# Minibinder mutations against a bacterial SET domain methyltransferase

The target was a bacterial SET domain-containing protein-lysine N-methyltransferase, possibly one domain of a larger protein. Its site combined loops and short strands, with aromatic side chains lying among charged ones. All structures and binding effects described here were computed, and none was measured.

Target sequence: MVGGTRMQINKQHYPKAVIELKPSKIVPGQVGLFALTDFEEHEIIIEKTAWNFDRLITWPEFETLDHHTKRKLVDFCYKTDKGIYAPQNINYLNIAYFFNHCCDPNSYCDSKGNYIARRHIKIGEEFTIDVEALMKRTVINFECHCGSPKCRKIIRI

Starting minibinder, 67 residues: GLKEEIAKRADELAEEYGKDPEFDEILTLFQEVLSDVDADDEDILEMYKGNLEAVEEYIKKEAALRQ

The two are predicted to dock like this:
Amino acid sequence: MVGGTRMQINKQHYPKAVIELKPSKIVPGQVGLFALTDFEEHEIIIEKTAWNFDRLITWPEFETLDHHTKRKLVDFCYKTDKGIYAPQNINYLNIAYFFNHCCDPNSYCDSKGNYIARRHIKIGEEFTIDVEALMKRTVINFECHCGSPKCRKIIRI
Amino acid sequence: GLKEEIAKRADELAEEYGKDPEFDEILTLFQEVLSDVDADDEDILEMYKGNLEAVEEYIKKEAALRQ
């Protein structure tokens, strides 16, 4: 099986569901990630797994792909001047791809690839990250309407 | 530079753990995807460095369990 996540079985207790997908409160028409429990500052929201690392799909290779694959790659994956960095199988898309942007976010991605609570996050709150801090390329930009007093208005990724 | 450092570490892990078929598989795949990354793409290479750290942690944990 291509590039799948390997999980250890917890023989004592089944892990709690702590995240869910719902329509975003921040970006109309998009899906967002929401807390099912409180998260304390520095608590791991989503842990990086060993088998989940991206490959480069160069623009020449991208142009050989079918329409649906191209659309999903553009929608979800990190774009650069040389191509798109994508999971080895787009059909095994990590739930972390559904974090939405906020200029004053409640979450961040650490150097190991874990997603971490930047502050206390209450049950029902939408998780957010600063995609500009995560993606340091200026390949595209978009207007931000996060509503934060710290909103940068134009986000470059 | 950073790409060479990451590649060297992956080589070290492959030398130490690569006789195990599963560890050989994940390290070979990592080395293959790393080879396509431009040496000048430091932000991308930092991501791959983090990926290798996760692979290393997995391998060491599994190797200890398999003794």
């Amino acid at each position: 099986m291509v590039g799948g996540t390997r999980m250890q079985i917890n023989k004592q207790h089944y892990p709690k569901a702590v995240i869910e997908l719902k329509p975003s409160k921040i970006v109309p028409g998009q899906v967002g990630l929401f807390a099912l429990t409180d998260f304390e500052e520095h608590e791991i929201i989503i842990e990086k797994t060993a088998w989940n690392f991206d490959r480069l799909i160069t623009w020449p290779e991208f142009e050989t792909l079918d329409h649906h694959t191209k659309r999903k790659l553009v929608d979800f994956c990190y774009k650069t001047d040389k191509g798109i960095y994508a999971p080895q199988n787009i059909n095994y898309l990590n739930i972390a791809y559904f974090f939405n942007h906020c200029c004053d976010p409640n979450s961040y991605c650490d150097s190991k690839g874990n997603y971490i609570a930047r502050r206390h996050i209450k049950i029902g709150e939408e998780f957010t990250i600063d995609v500009e801090a995560l993606m340091k390329r200026t390949v595209i930009n978009f207007e931000c309407h996060c509503g934060s007093p710290k909103c940068r208005k134009i986000i470059r990724i | 530079g950073l790409k060479e450092e990451i590649a060297k570490r992956a080589d070290e892990l492959a030398e130490e753990y690569g006789k195990d078929p599963e560890f050989d598989e994940i390290l070979t795949l990592f080395q293959e995807v790393l080879s396509d990354v431009d040496a000048d793409d430091e932000d991308i290479l930092e991501m791959y460095k983090g990926n290798l750290e996760a692979v290393e942690e997995y391998i060491k944990k599994e190797a200890a369990l398999r003794q």

The binder faced the site with helix 2, helix 3 and the loop between them. Each mutant was made from the current lead, initially the starting design, and compared with it. Mutations always refer to the binder.

Mutant 1. Our model estimated that Leu29Tyr + Glu57Leu diminished binding. Binder Leu29 had rested against target Phe53, and binder Glu57 had formed a salt bridge with target Lys112. Leucine cannot pair with a charge, and tyrosine may have been too bulky, but the mutant could not be placed reliably and neither explanation was isolated. The starting design remained the current lead.

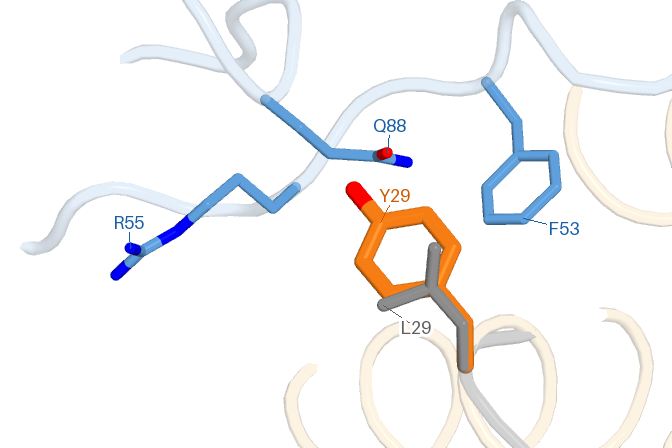
Leu29Tyr, laid onto the earlier design's pose, near target Phe53, Arg55 and Gln88, with the old side chain in gray, the new one in orange and target residues in blue. These views use one predicted model apiece and draw its polar contacts as dashes; the text counts only contacts that most of the models share.

Mutant 2. With Tyr48Gln + Ala54Glu, predicted binding went down. Binder Tyr48 had hydrogen-bonded to the backbone of target Asp54 and lain against target Tyr85, while binder Ala54 only grazed target Lys48, Thr49 and Ala50. The mutant's position on the target was uncertain, so the lost ring and the added charge were both possible causes. Neither mutation was kept.

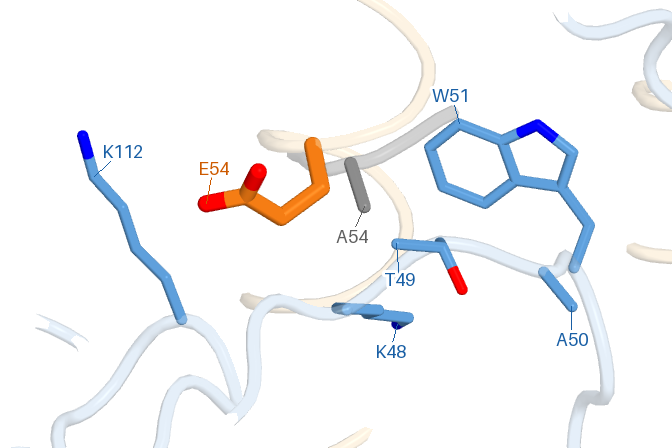
Ala54Glu with target Lys48, Thr49, Ala50, Trp51 and Lys112.

Mutant 3. For Tyr48Thr, the predicted affinity was flagged as down. Again no dependable model of the complex emerged. Threonine retains a hydroxyl but is probably too short to reach the target Asp54 backbone, and it has no ring to set against target Tyr85. Together with mutant 2, this suggested that a polar group alone could not stand in for the tyrosine, which was retained.

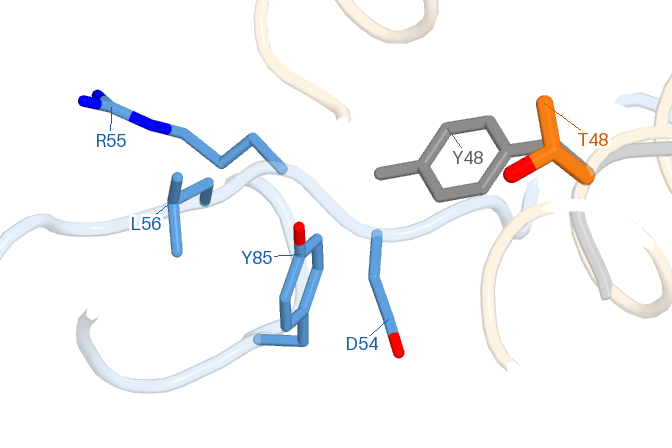
Tyr48Thr, laid onto the earlier design's pose, near target Asp54, Arg55, Leu56 and Tyr85.

Mutant 4. In Asn51Asp, modelled target binding was greatly enhanced. The asparagine's hydrogen bond to target Lys48 became a salt bridge, and contact with target Phe53 persisted. Binder Tyr48 also settled against target Asp54, and binder Ala54 against target Lys48. Aspartate has nearly the shape of asparagine, so it probably supplied a complementary charge without disturbing the fit. This mutant became the current lead.

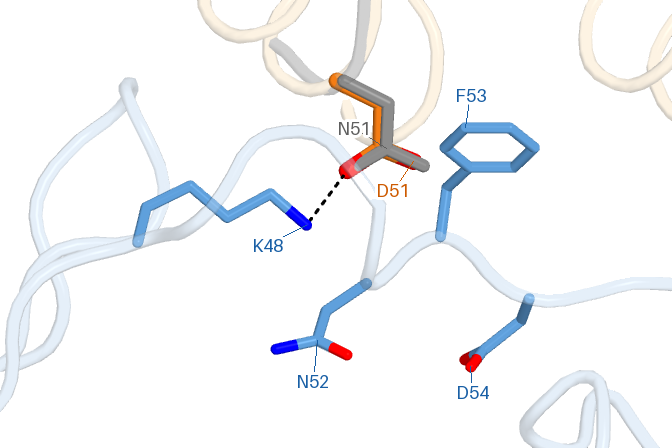
Asn51Asp with target Lys48, Asn52, Phe53 and Asp54.

Mutant 5. The Ile26Leu + Ala54Val substitutions enhanced predicted affinity for the target. Leucine met the same target residues as isoleucine had: Ala50, Trp51 and Phe53. Valine kept the alanine's contact with target Lys48 and extended to target Thr49 and Lys112. Binder Asp38 lost its packing against target Lys82, as did binder Tyr48 against target Asp54. Fuller packing by valine was a plausible reason for the gain, although the mutations were not separated. Both entered the current lead.

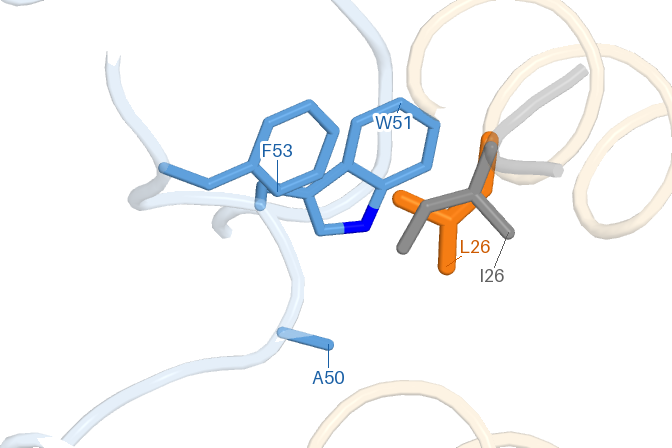
Ile26Leu with target Ala50, Trp51 and Phe53.

Mutant 6. The computed effect of Val54Thr on binding was strongly detrimental. Threonine still touched target Lys48 and Thr49 but no longer Lys112, and binder Leu29 lost contact with target Gln88. Threonine is about the size of valine, with a hydroxyl in place of one methyl. The position therefore seemed to favor a nonpolar group, perhaps to lie against the hydrocarbon stems of the lysines. Valine stayed.

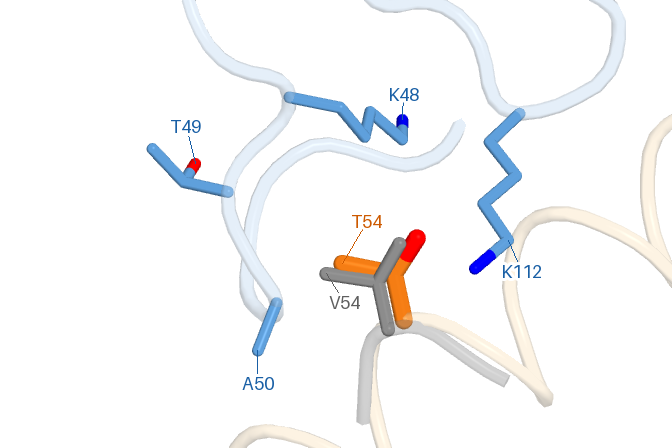
Val54Thr with target Lys48, Thr49, Ala50 and Lys112.

Mutant 7. Our model estimated that Val33Tyr left binding about the same. Tyrosine kept the valine's contacts with target Phe53 and Arg55 and added target Asp54 and Gln88. Binder Val37 gained contact with target Tyr85, while binder Leu29 lost target Gln88. There appeared to be room for a ring, but the wider contact brought no clear benefit, and it was not adopted.

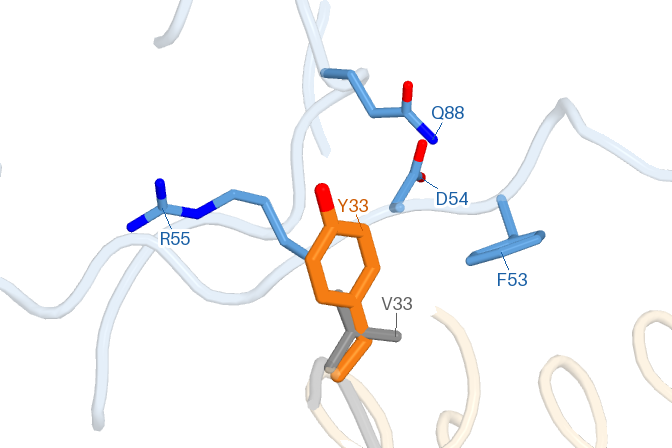
Val33Tyr with target Phe53, Asp54, Arg55 and Gln88.

Mutant 8. With Val55Phe, predicted binding fell sharply. Binder Val55 had sat against target Ala50 and Phe53, and the mutant had no trustworthy bound arrangement. A likely reading was that this space fitted a small branched side chain and could not take a phenyl ring. The current lead was unchanged.

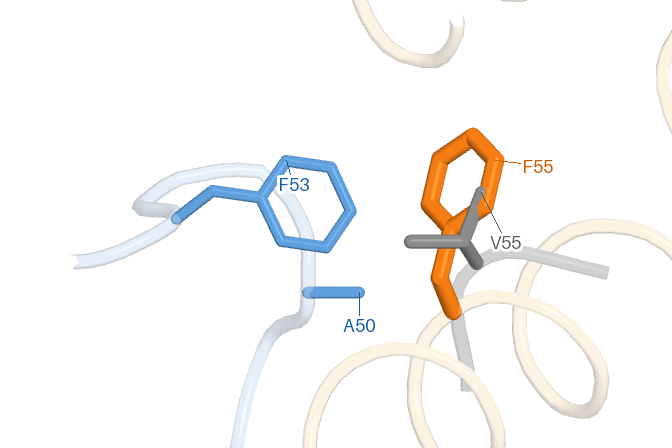
Val55Phe with target Ala50 and Phe53.

Mutant 9. For Asp43Phe, the predicted affinity was flagged as roughly flat. In the current lead, binder Asp43 only brushed target Lys136, although in the starting design it had engaged target Tyr78 and Arg137. Phenylalanine lay against target Tyr78, Met135 and Lys136. The new packing may have offset whatever the charge had contributed. Aspartate was kept.

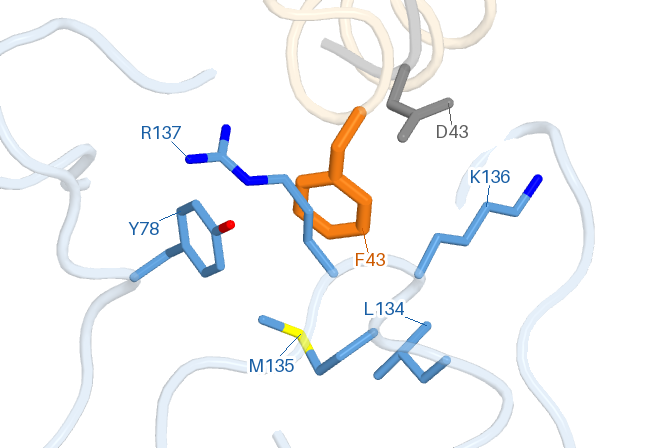
Asp43Phe with target Tyr78, Leu134, Met135, Lys136 and Arg137.

Mutant 10. In Asp11Asn + Arg66Lys, modelled target binding was enhanced. Neither binder position, one in helix 1 and the other at the end of helix 3, made lasting contact with the target before or after. Elsewhere, binder Asp38 regained its packing against target Lys82, and binder Tyr48 against target Asp54. Direct contacts did not explain the gain, and neither mutation could be credited alone. Both were carried into the current lead.

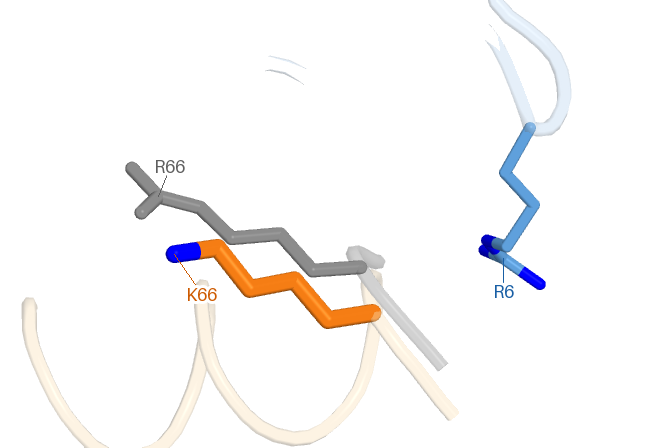
Arg66Lys with target Arg6.

Mutant 11. The Leu26Ile + Glu53Gln substitutions reduced predicted affinity for the target. The restored isoleucine touched target Ala50, Trp51 and Phe53 just as leucine had, and binder residue 53 was only marginally in contact with target Lys112 in either form. The contacts gave no explanation. A subtle preference for leucine's shape and a weaker attraction to the lysine were both possible. The pair was dropped.

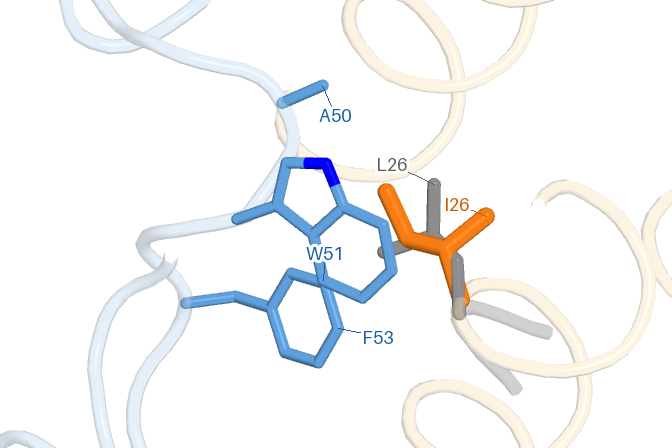
Leu26Ile with target Ala50, Trp51 and Phe53.

Mutant 12. The computed effect of Val33Tyr + Lys61Glu on binding was about neutral. Tyrosine again reached beyond target Phe53 and Arg55 to Asp54 and Gln88, while binder Leu29 lost target Gln88 and binder Tyr48 lost its packing on target Asp54. The ring may simply have taken over its neighbors' contacts. Binder residue 61 had no consistent partner with either charge. Neither mutation was carried forward.

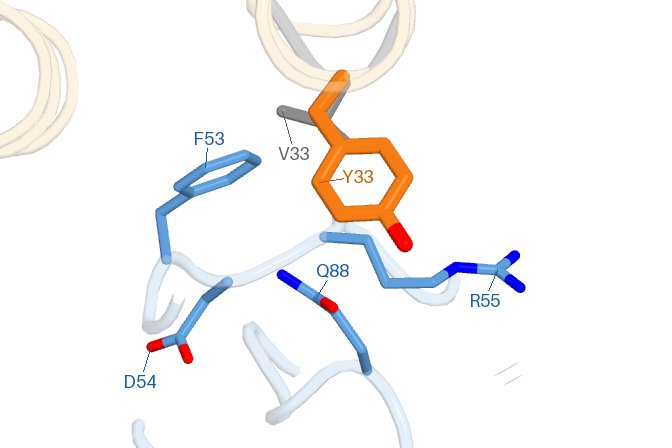
Val33Tyr with target Phe53, Asp54, Arg55 and Gln88.

Mutant 13. Our model estimated that Glu25Ala + Tyr58Lys greatly diminished binding. Binder Glu25 had lain against target Trp51 and binder Tyr58 against target Ala50, and neither replacement held any contact. Binder Leu26 also lost target Ala50, and binder Tyr48 its packing on target Asp54. A short alanine and a flexible, charged lysine probably left this nonpolar patch poorly covered, though their shares of the loss were unknown. Both were discarded.

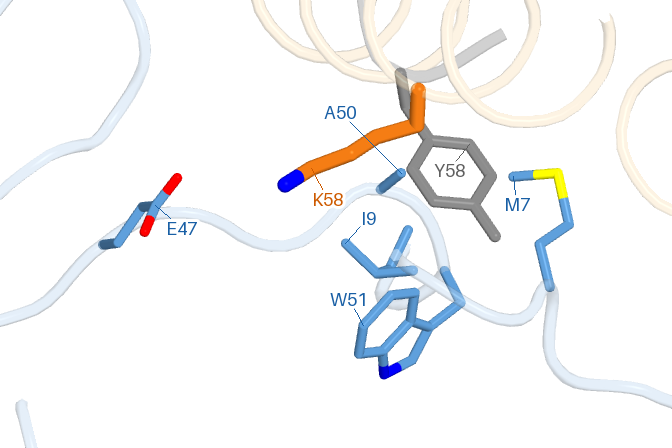
Tyr58Lys with target Met7, Ile9, Glu47, Ala50 and Trp51.

Mutant 14. With Glu25His + Phe30Glu, predicted binding dropped steeply. The original binder residues had touched target Trp51 and Phe53, respectively, and the mutant's placement was unreliable. Exchanging a phenyl ring for a carboxylate beside target Phe53 would be expected to cost packing and bury a charge, but the histidine could also have contributed. The current lead stood.

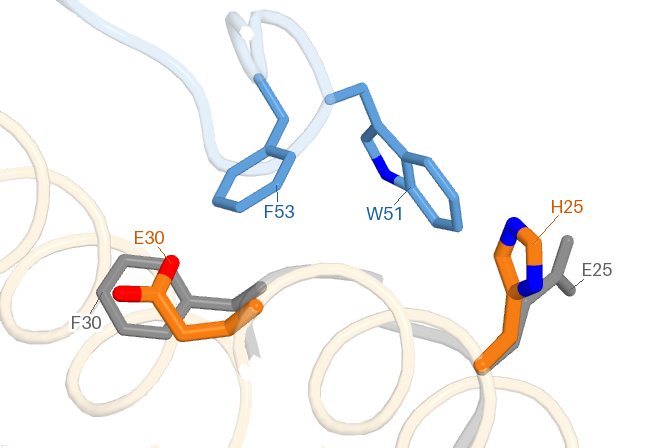
Glu25His + Phe30Glu with target Trp51 and Phe53.

Mutant 15. For Glu22Ala + Asp38Thr, the predicted affinity was flagged as down. Binder residue 22 only skimmed target Trp51 before and after. Binder Asp38 had packed against target Lys82 and formed a salt bridge with it, whereas the uncharged threonine scarcely reached it. The lost bridge was the most visible cause, although the pair removed negative charge at both positions. Neither mutation was kept.

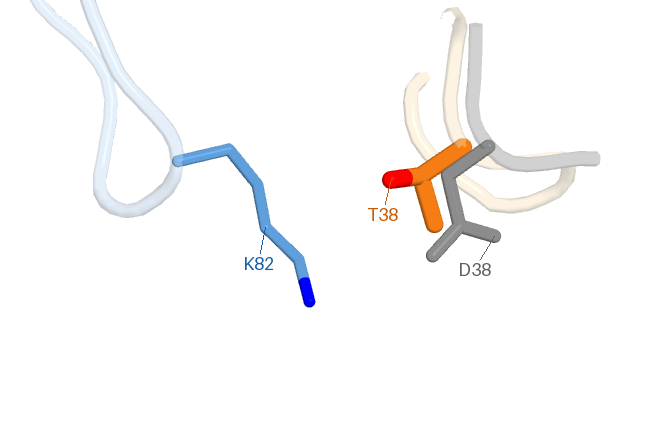
Asp38Thr with target Lys82.

Mutant 16. In Asp41Glu, modelled target binding was diminished. Binder Asp41 had formed salt bridges with target Lys82 and Arg137 and packed against the arginine. Glutamate kept only the bridge to Arg137, and binder Asp38 lost its packing against target Lys82. Since the charge was unchanged, the extra methylene probably moved the carboxylate from where it could serve both partners. Aspartate stayed.

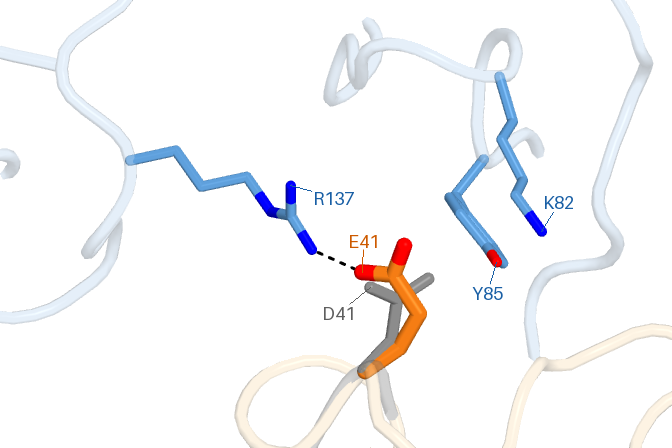
Asp41Glu with target Lys82, Tyr85 and Arg137.

Mutant 17. The Asp43Glu + Asp51Gln substitutions greatly reduced predicted affinity for the target. In the current lead, binder Asp43 had a salt bridge to target Arg137 and a hydrogen bond to target Tyr78; glutamate kept only the bridge. Binder Gln51 still touched target Phe53 and gained hydrogen bonds to the target backbone at Thr49 and Ala50, but the salt bridge to target Lys48 became a hydrogen bond. Binder Asp41 also lost its bridge to target Lys82, and binder Leu29 and Tyr48 lost some packing. Mutants 4 and 9 pointed to the missing charge at binder position 51 as the likelier cause, without proving it. The pair was discarded.

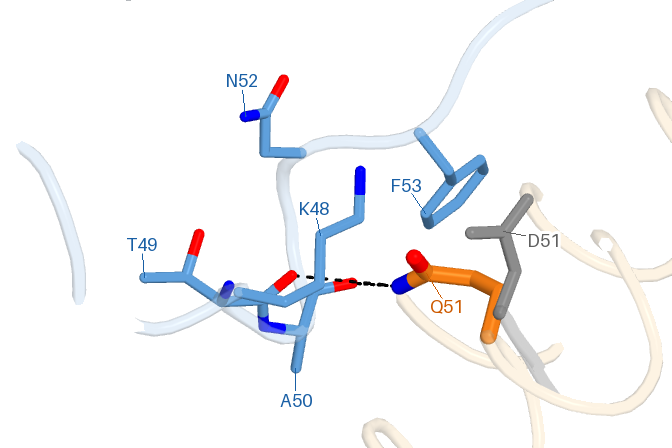
Asp51Gln with target Lys48, Thr49, Ala50, Asn52 and Phe53.

Mutant 18. The computed effect of Val33Tyr on binding, now tried alone on the lead from mutant 10, was about neutral. Tyrosine once more added target Asp54 and Gln88 to the valine's Phe53 and Arg55, and binder Tyr48 lost its packing on target Asp54. As in mutants 7 and 12, the position appeared to tolerate the ring without profiting from it. Valine was retained.

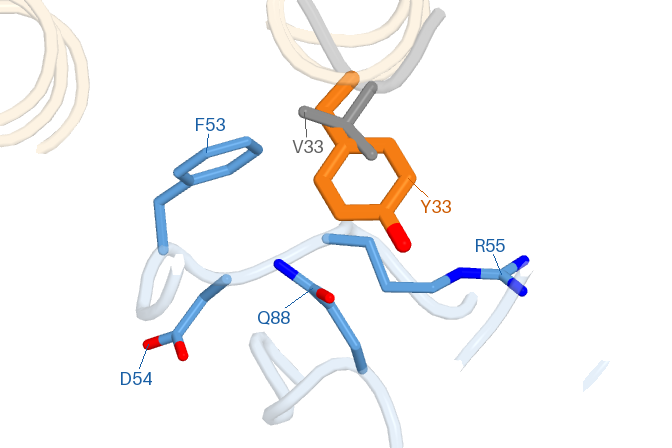
Val33Tyr with target Phe53, Asp54, Arg55 and Gln88.

Mutant 19. Our model estimated that Ile44Glu + Lys66Gln diminished binding. Binder Ile44 had packed against target Tyr78 and Tyr85. Glutamate kept Tyr85 and gained packing and a salt bridge with target Arg137, but lost Tyr78. Binder residue 66 still had no stable partner. The bridge may have been a poor exchange for nonpolar packing, though position 66 had also changed in mutant 10 and could not be dismissed. Neither mutation was kept.

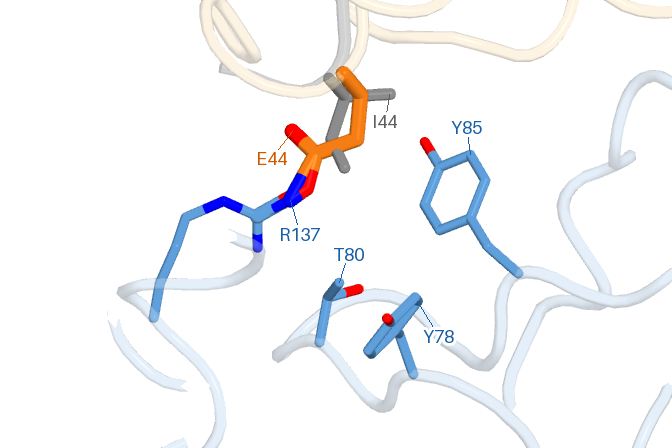
Ile44Glu with target Tyr78, Thr80, Tyr85 and Arg137.

The best design overall was mutant 10, carrying Asp11Asn + Ile26Leu + Asn51Asp + Ala54Val + Arg66Lys. It was predicted to bind far better than the starting design, and its interface was modelled with confidence.

Final sequence: GLKEEIAKRANELAEEYGKDPEFDELLTLFQEVLSDVDADDEDILEMYKGDLEVVEEYIKKEAALKQ

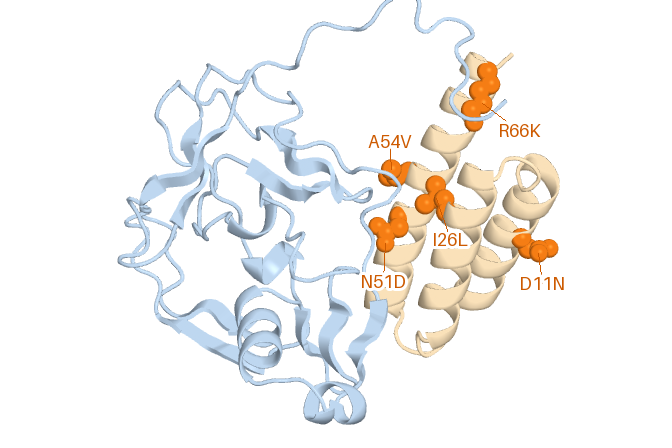
The whole final complex, with the target in pale blue, the binder in pale orange and the side chains that differ from the start as orange spheres.

The predictions favored a closely fitted, mostly nonpolar surface over target Ala50, Trp51 and Phe53. Binder Leu26, Leu29, Phe30, Val33, Val55 and Tyr58 supplied it, with Glu25 lying against the tryptophan. Binder positions 54 and 55 were best served by valine, small and nonpolar. Near target Tyr78 and Tyr85, the preferred design had hydrophobic Ile44 and Met47, together with Tyr48, whose length also allowed a hydrogen bond to the target Asp54 backbone.

Around this packing, the predictions favored acidic side chains matched to the target's basic ones. The clearest cases were binder Asp51 against target Lys48, and binder Asp41, better than glutamate, between target Lys82 and Arg137. Binder Asp38 and Glu57 paired with target Lys82 and Lys112, respectively, but were changed only alongside other mutations. Binder positions 33 and 43 accepted aromatic rings with no clear gain.

Among single mutations, the predictions argued against a bulky ring at binder position 55, threonine at 48 or 54, and a longer acid at 41. Less directly, the paired mutations argued against new charges at the packing positions 30, 44 and 58, and against removing the charge at 38 or 51.